# Substitutions in an antibody Fv against a Myxococcia zinc-finger protein

The target is a zinc-finger domain-containing protein from Myxococcia, possibly a single domain of it. The binding site is mostly helical, with arginines and glutamates among hydrophobic residues and a short loop.

Target sequence: MMRLRDEQVRSLLNASRETRDVEIDCDDFLSLMAEYAEVRAEGRAVPEGLEKACAHERLCASCREELAALVEIVSGARR

Starting Fv: VH: QVQLQESGAEVMKPGASVKISCKATGYTFTIFYTEWVKQRPGHGLEWIGEISPNNGKPYYNEKFKGKATFTADTSSNTAYMQLSSLTSEDSAVYYCARSYVVMDYWGQGTTLTVSS VL: DIELTQSPATLSVTPGDSVSLSCRASQSIDKYLHWYQQKSHESPRLLIKYASRLESGIPSRFSGSGSGTDFTLSINSVETEDFGMYFCQQSEQLPFTFGGGTKLEIK

Co-folded model of the target and the binder:
Amino acid sequence: MMRLRDEQVRSLLNASRETRDVEIDCDDFLSLMAEYAEVRAEGRAVPEGLEKACAHERLCASCREELAALVEIVSGARR
Amino acid sequence: QVQLQESGAEVMKPGASVKISCKATGYTFTIFYTEWVKQRPGHGLEWIGEISPNNGKPYYNEKFKGKATFTADTSSNTAYMQLSSLTSEDSAVYYCARSYVVMDYWGQGTTLTVSS
Amino acid sequence: DIELTQSPATLSVTPGDSVSLSCRASQSIDKYLHWYQQKSHESPRLLIKYASRLESGIPSRFSGSGSGTDFTLSINSVETEDFGMYFCQQSEQLPFTFGGGTKLEIK
């Protein structure tokens, strides 16, 4: 019987933890989007409470598109 | 006027490291991602990765993990890419670009030549 | 990684011709496909974003269409300034990827 080595177990646990820690779904992102858009539009550092929103926009094209549109409106930047 | 100005061409030996800079002007640096792209003749364009401007967190294409390291200095509106352990495969033109969700403005490119 | 296949690799045309360039994705990327032009010794220039939205400052002879896996860049009445390389790029998921390019050259 083959046993997983300690590093293999640690790697699997880290991967699972990282996924859980940084991923939120699109509905969760939507609930944060207004606040996050203001942070982005002002160019402020991301507060710790919004780190998962920052991570989500990287992983989800539709949410990133919606955020970009909202940031443009909030900032008054020409598209 | 939006502009990204990259540092000048580099000639390097195998095994060395190089740091390419990308200075942003004409826009609020901390709103946009800075993207990095590699171009070799015959290999087209390869996305190296990006750095988030407001939390400094990079994301690397897996192909370039361990090769590229991104940083940004918000006080000088400058993004940096360091390439380590250079080989002839690293000889290319390297672009920075700003991105909302698409790379709408590009730097002029930095030519890196790695030769013995 | 999402592979983008551009065809043809080279397209030889005379100014005034109308042409279409193809980009095919290995899986659906919805509308998250963008087109760039790169002339000799220049940086890439964004032409079309989100498959069909013309970037500000780009001539109206350029247009884009498609969704899912099949995308087309069209140039109506090619001008001499249009010769060069054309790349598609997807942003549906990380890592972002580019097509291999289509060279538009004078016949």

Binder residues carry H: (heavy chain) or L: (light chain), target residues have no prefix, and numbering is sequential along each chain. All structures and binding effects are computed, not measured. Each variant is built on the best design so far, called the template.

## H:Lys57Tyr

H:Lys57, in CDR-H2, forms a salt bridge with Glu51 and a backbone hydrogen bond to Arg58. Put simply, tyrosine here is predicted to make the Fv bind less tightly. The variant cannot be placed reliably on the target, so its contacts are unknown and loss of the charge pair is only a possible cause. The template is unchanged.

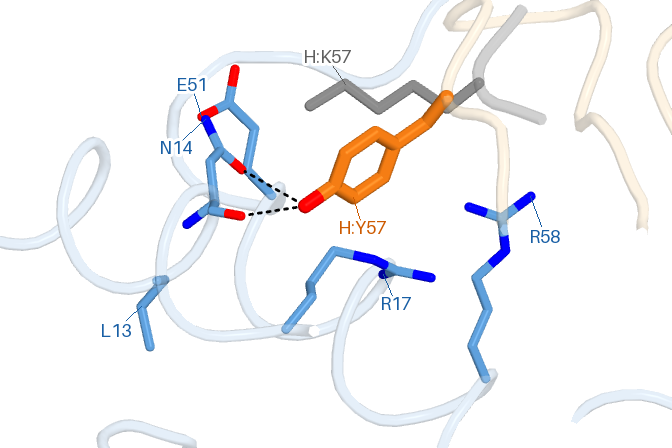
H:Lys57Tyr near Glu51 and Arg58, with the old side chain in gray, the new one in orange and target residues in blue. These views use one predicted model apiece and draw its polar contacts as dashes; some don't hold up in repeat predictions, and the text doesn't count them.

## H:Tyr100Phe and L:Tyr50Asp

H:Tyr100, in CDR-H3, rests against Ala68 and Val71 and hydrogen-bonds to Arg64 through its backbone. L:Tyr50, in CDR-L2, lies against Glu65. Together, the substitutions improve predicted binding, and both enter the template.

H:Phe100 loses the Arg64 bond but adds contact with Arg40 and Leu67, suggesting that a ring without a hydroxyl suits this largely nonpolar patch. L:Asp50 puts a negative charge near Glu65, which is normally unfavorable. Phenylalanine is thus the likelier contributor, although neither substitution is tested alone.

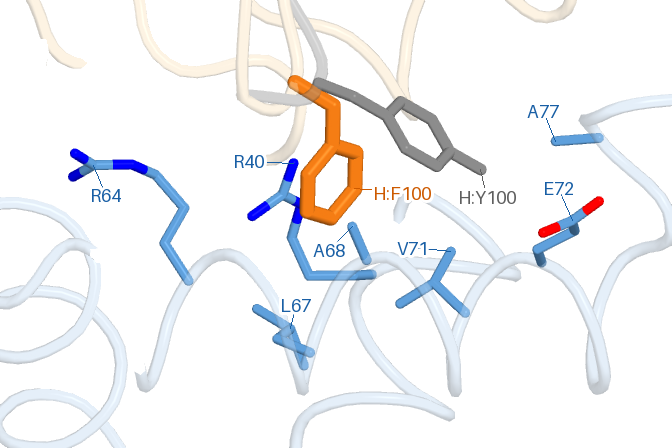
H:Tyr100Phe with Arg40, Arg64, Leu67, Ala68 and Val71.

## H:Val101Thr

H:Val101 sits against Arg64. Threonine at this CDR-H3 position strengthens modelled binding and is carried forward. It keeps the Arg64 contact, while H:Asn54 loses a hydrogen bond to the Arg44 backbone. A polar side chain of valine's size may be a better neighbor for arginine, but no new contact explains the gain.

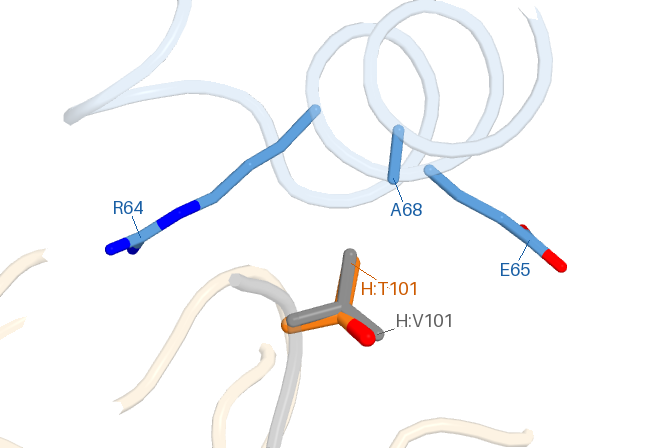
H:Val101Thr with Arg64, Glu65 and Ala68.

## H:Thr30Gly and H:Ile31Val

In CDR-H1, H:Thr30 touches Gly43 and hydrogen-bonds to its backbone, while H:Ile31 touches Ala41 and bonds to Arg40 through its own backbone. With both side chains trimmed, binding holds steady according to the model, and the template stands.

H:Val31 preserves the isoleucine's contacts, but H:Gly30 only grazes Arg40 and Gly43. H:Tyr33 leaves Glu57 and H:Lys57 loses its Arg58 bond, while H:Asn54 regains its Arg44 bond, perhaps offsetting the losses.

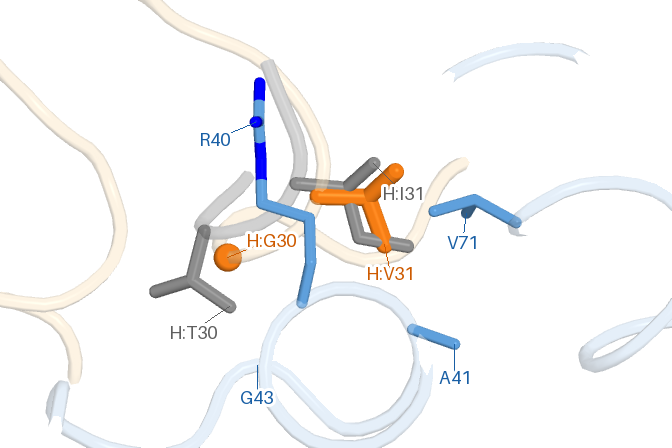
H:Thr30Gly and H:Ile31Val with Arg40, Ala41 and Gly43.

## H:Tyr33Glu and H:Tyr59Phe

H:Tyr33, in CDR-H1, lies against Glu57 and Arg64, and H:Tyr59, in CDR-H2, against Arg58. The double variant is predicted to bind more weakly than the template and is set aside.

H:Glu33 trades the tyrosine's packing for a salt bridge with Arg40. H:Phe59 still meets Arg58, but H:Lys57 loses its bond to that residue. An added carboxylate near Glu57 may be costly, though the effects of the two substitutions cannot be separated.

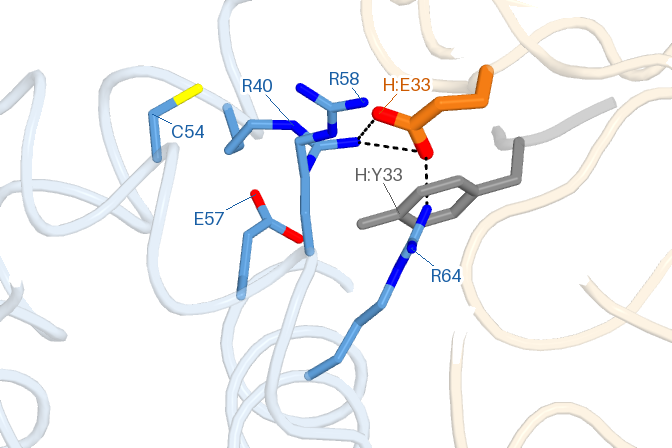
H:Tyr33Glu with Arg40, Glu57, Arg58 and Arg64.

## H:Tyr33Val

Valine now replaces the same tyrosine, removing the ring that meets Glu57 and Arg64. Computed engagement of the target stays about the same, and tyrosine is retained.

H:Val33 leans on Arg58, which gains a salt bridge with H:Glu35 and a bond to the H:Phe100 backbone but loses its H:Lys57 bond and L:Leu94 contact. L:Tyr32 gains packing against Glu65. These exchanges appear to balance.

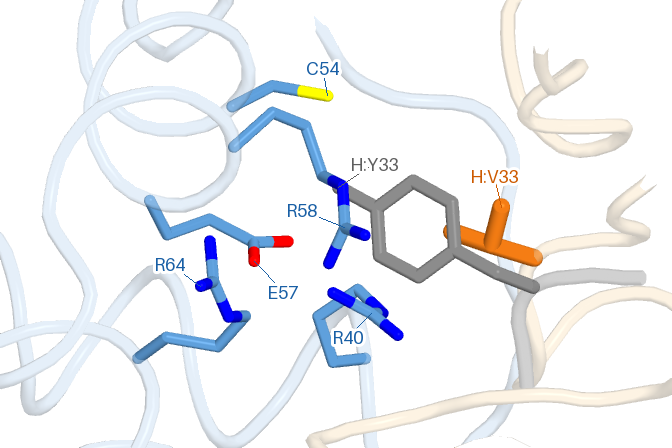
H:Tyr33Val with Glu57, Arg58 and Arg64.

## H:Asn54Gln

H:Asn54, in CDR-H2, touches Val46 in the target's loop. In short, lengthening it to glutamine is expected to loosen binding, so asparagine stays. H:Gln54 reaches Arg40 as well as Val46, and H:Lys57 loses its Arg58 bond. The shorter amide may fit better beside the loop.

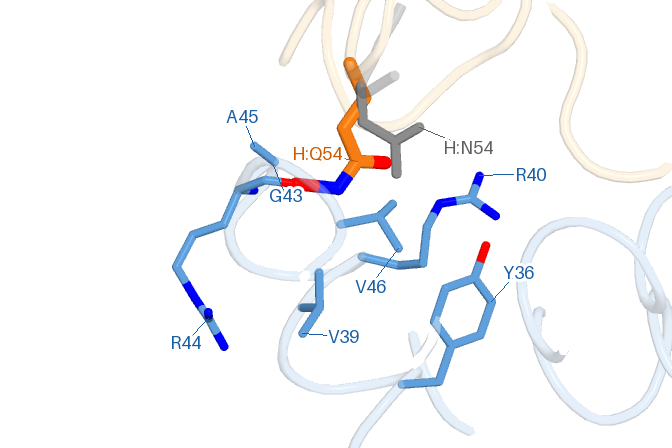
H:Asn54Gln with Arg40, Arg44 and Val46.

## H:Ser52Phe

H:Ser52, in CDR-H2, makes only glancing contact with Arg58. H:Ser52Phe improves predicted binding and joins the template.

The ring packs against Arg40 and Cys54, probably filling space that serine leaves empty. H:Asn54 now hydrogen-bonds to the backbones of Arg44 and Val46, and H:Glu35 pairs with Arg58. These gains seem to outweigh losing the H:Tyr33 contact with Glu57 and the H:Lys57 bond to Arg58.

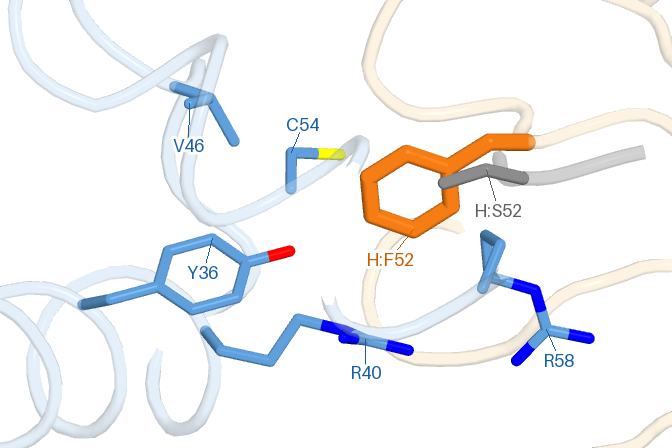
H:Ser52Phe with Arg40, Val46, Cys54 and Arg58.

## H:Thr28Phe

H:Thr28 just brushes Glu42 and Gly43. Phenylalanine at this peripheral CDR-H1 position greatly weakens modelled binding and is not kept. The ring finds no stable partner on the target, and H:Thr30 loses its packing against Gly43. The added bulk may disturb CDR-H1, but the contacts alone do not explain so large a drop.

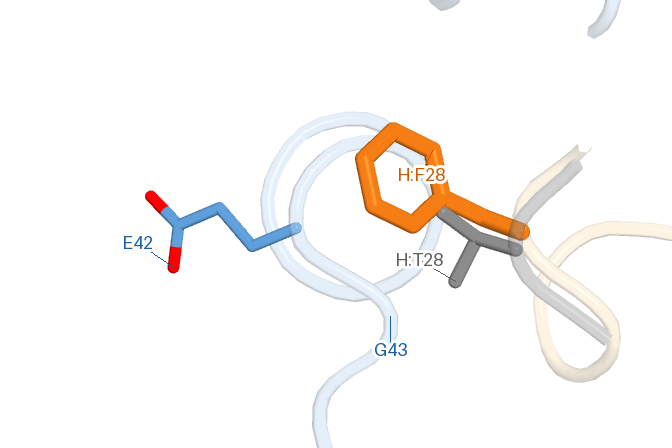
H:Thr28Phe with Glu42 and Gly43.

## H:Phe32Tyr

H:Phe32, in CDR-H1, scarcely reaches Arg40. With tyrosine in its place, predicted binding holds roughly level, and the template is unchanged. H:Tyr32 makes no lasting target contact, so the hydroxyl probably has little to act on.

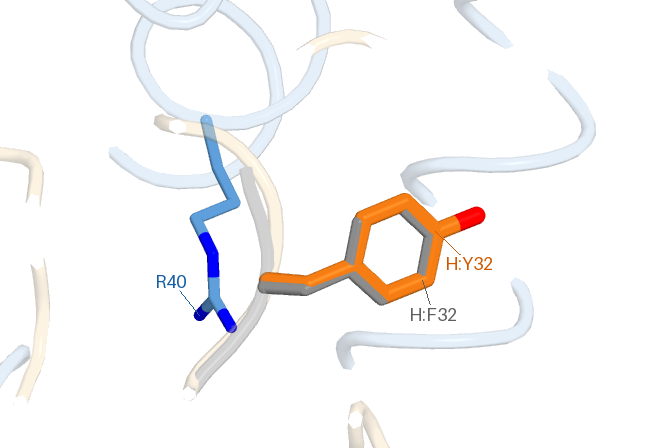
H:Phe32Tyr with Arg40.

## H:Thr101Trp

H:Thr101, which rests against Arg64, becomes the much larger tryptophan. This variant is computed to bind more weakly than the template and is dropped.

H:Trp101 meets Ala68 instead of Arg64. Elsewhere, H:Ile31 gains contact with Glu42 and H:Tyr33 a hydrogen bond to Glu57, apparently without compensating. Taken with the valine result, this suggests a preference for a small, polar residue beside Arg64.

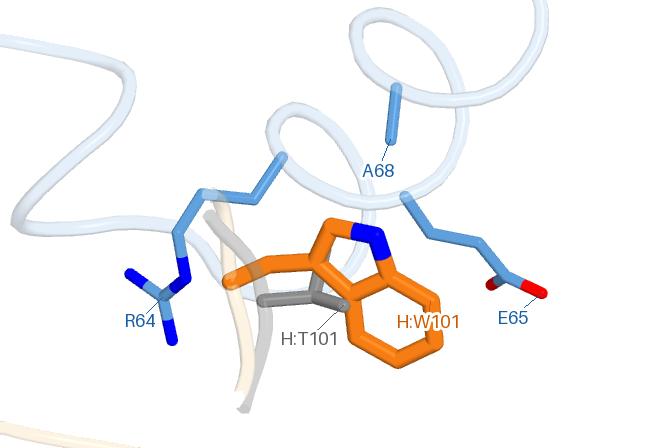
H:Thr101Trp with Arg64, Glu65 and Ala68.

## H:Phe52Trp

Tryptophan enlarges the H:Phe52 ring that sits against Arg40 and Cys54. Predicted engagement of the target wanes, and phenylalanine remains.

H:Trp52 keeps both contacts and adds Val46, while H:Tyr33 bonds to Glu57. However, the H:Glu35 salt bridge with Arg58 and the H:Asn54 bond to Val46 disappear. The indole may overfill the space, gaining surface at the expense of neighboring polar contacts.

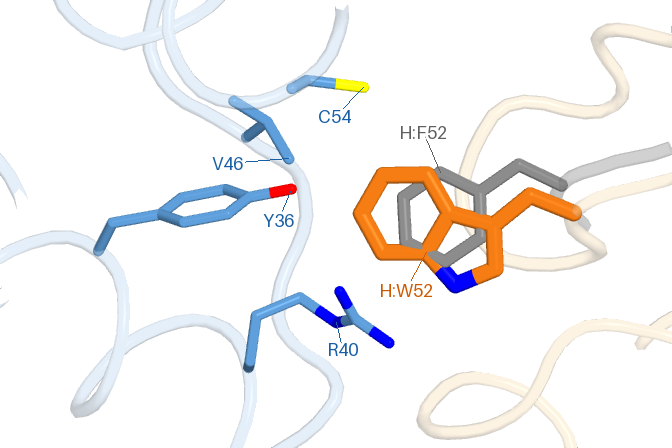
H:Phe52Trp with Tyr36, Arg40, Val46 and Cys54.

## H:Ile31Glu

H:Ile31 contacts Ala41, and its backbone bonds to Arg40. Simply stated, glutamate here makes the Fv bind less tightly in the model and is not adopted.

H:Glu31 keeps both interactions and also lies against Arg40, without forming a salt bridge. Since valine is tolerated in the earlier double variant, the cost may come from partly burying an unpaired charge.

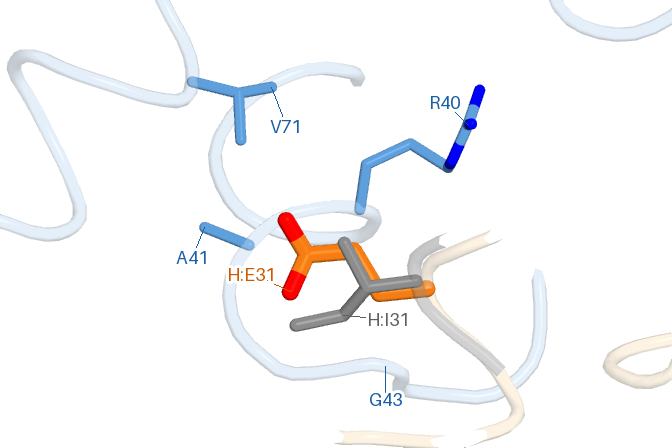
H:Ile31Glu with Arg40, Ala41 and Gly43.

## H:Tyr33Ile

In the current template, H:Tyr33 rests against Arg58. H:Tyr33Ile has essentially no effect on predicted binding, and tyrosine stays. Isoleucine makes the same contact, which suggests, as valine does, that nonpolar packing suffices here without a ring.

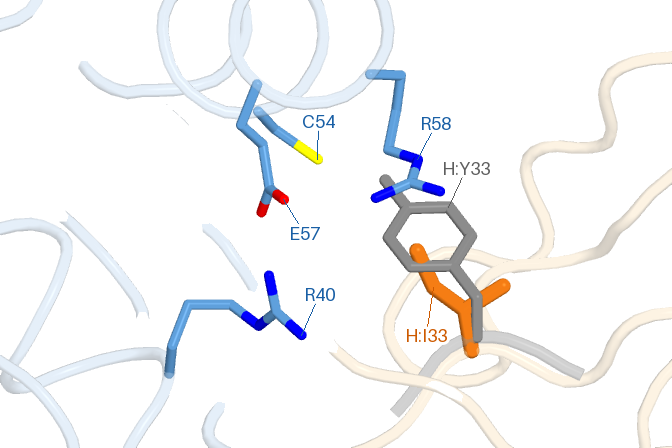
H:Tyr33Ile with Cys54, Glu57 and Arg58.

## H:Phe52Ser and H:Phe100Tyr

H:Phe52 contacts Arg40 and Cys54. H:Phe100 contacts Arg40, Leu67, Ala68 and Val71, and its backbone bonds to Arg58. Restoring the starting residues at both positions greatly weakens predicted binding, so the template stands.

H:Ser52 only skims Cys54 and Arg58, and H:Tyr100 loses Leu67 and the Arg58 bond. The H:Glu35 salt bridge and the H:Asn54 bond to Val46 also go, despite new contacts from H:Tyr33, H:Glu50 and H:Asn54. The loss is consistent with both phenylalanines contributing, though only H:Phe52 has been tested alone.

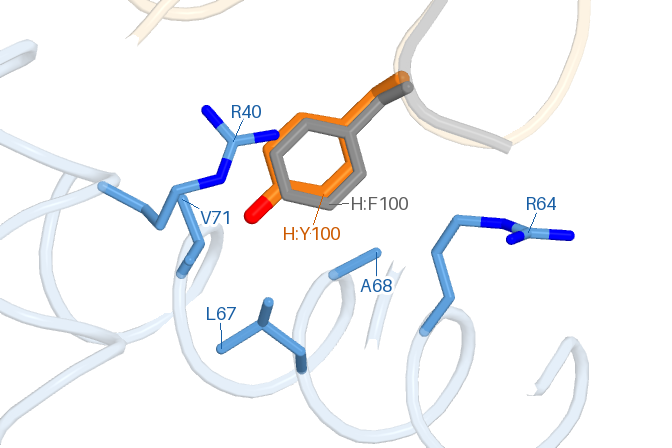
H:Phe100Tyr with Arg40, Leu67, Ala68 and Val71.

## The final design

The best design carries H:Ser52Phe, H:Tyr100Phe, H:Val101Thr and L:Tyr50Asp, and is predicted to bind far better than the starting Fv. Its interface is modelled with confidence.

Final Fv: VH: QVQLQESGAEVMKPGASVKISCKATGYTFTIFYTEWVKQRPGHGLEWIGEIFPNNGKPYYNEKFKGKATFTADTSSNTAYMQLSSLTSEDSAVYYCARSFTVMDYWGQGTTLTVSS VL: DIELTQSPATLSVTPGDSVSLSCRASQSIDKYLHWYQQKSHESPRLLIKDASRLESGIPSRFSGSGSGTDFTLSINSVETEDFGMYFCQQSEQLPFTFGGGTKLEIK

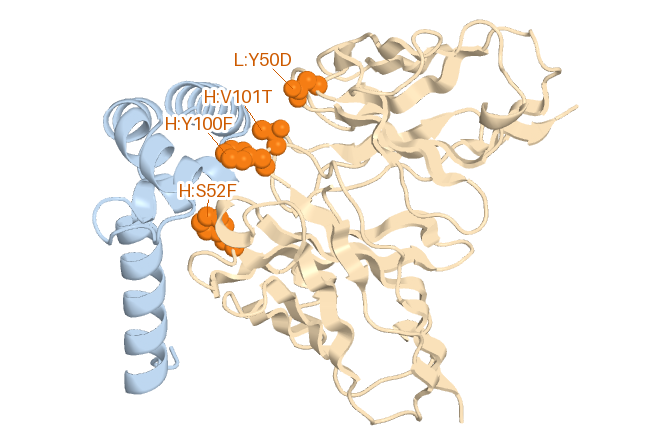
The final complex, with the target in pale blue, the binder in pale orange and side chains that differ from the start as orange spheres.

## What the target wants from a binder

The predictions favor phenylalanine at H:52, against Arg40 and Cys54, where serine appears too small and tryptophan too large. They also favor a small polar residue at H:101 beside Arg64 and, less certainly, phenylalanine at H:100 on Leu67, Ala68 and Val71.

Polar contacts surround these residues in the favored design. H:Glu35 and H:Glu50 pair with Arg58, L:Lys31 and L:Tyr32 engage Glu65, and H:Thr30 and H:Asn54 hydrogen-bond to the backbone of the target's loop. H:33 accepts tyrosine, valine or isoleucine, while the value of L:Asp50 is unresolved.

The predictions disfavor bulky aromatics at H:28 and H:101, a longer amide at H:54, tyrosine at H:57, and glutamate at H:31 and possibly H:33, despite the nearby arginines.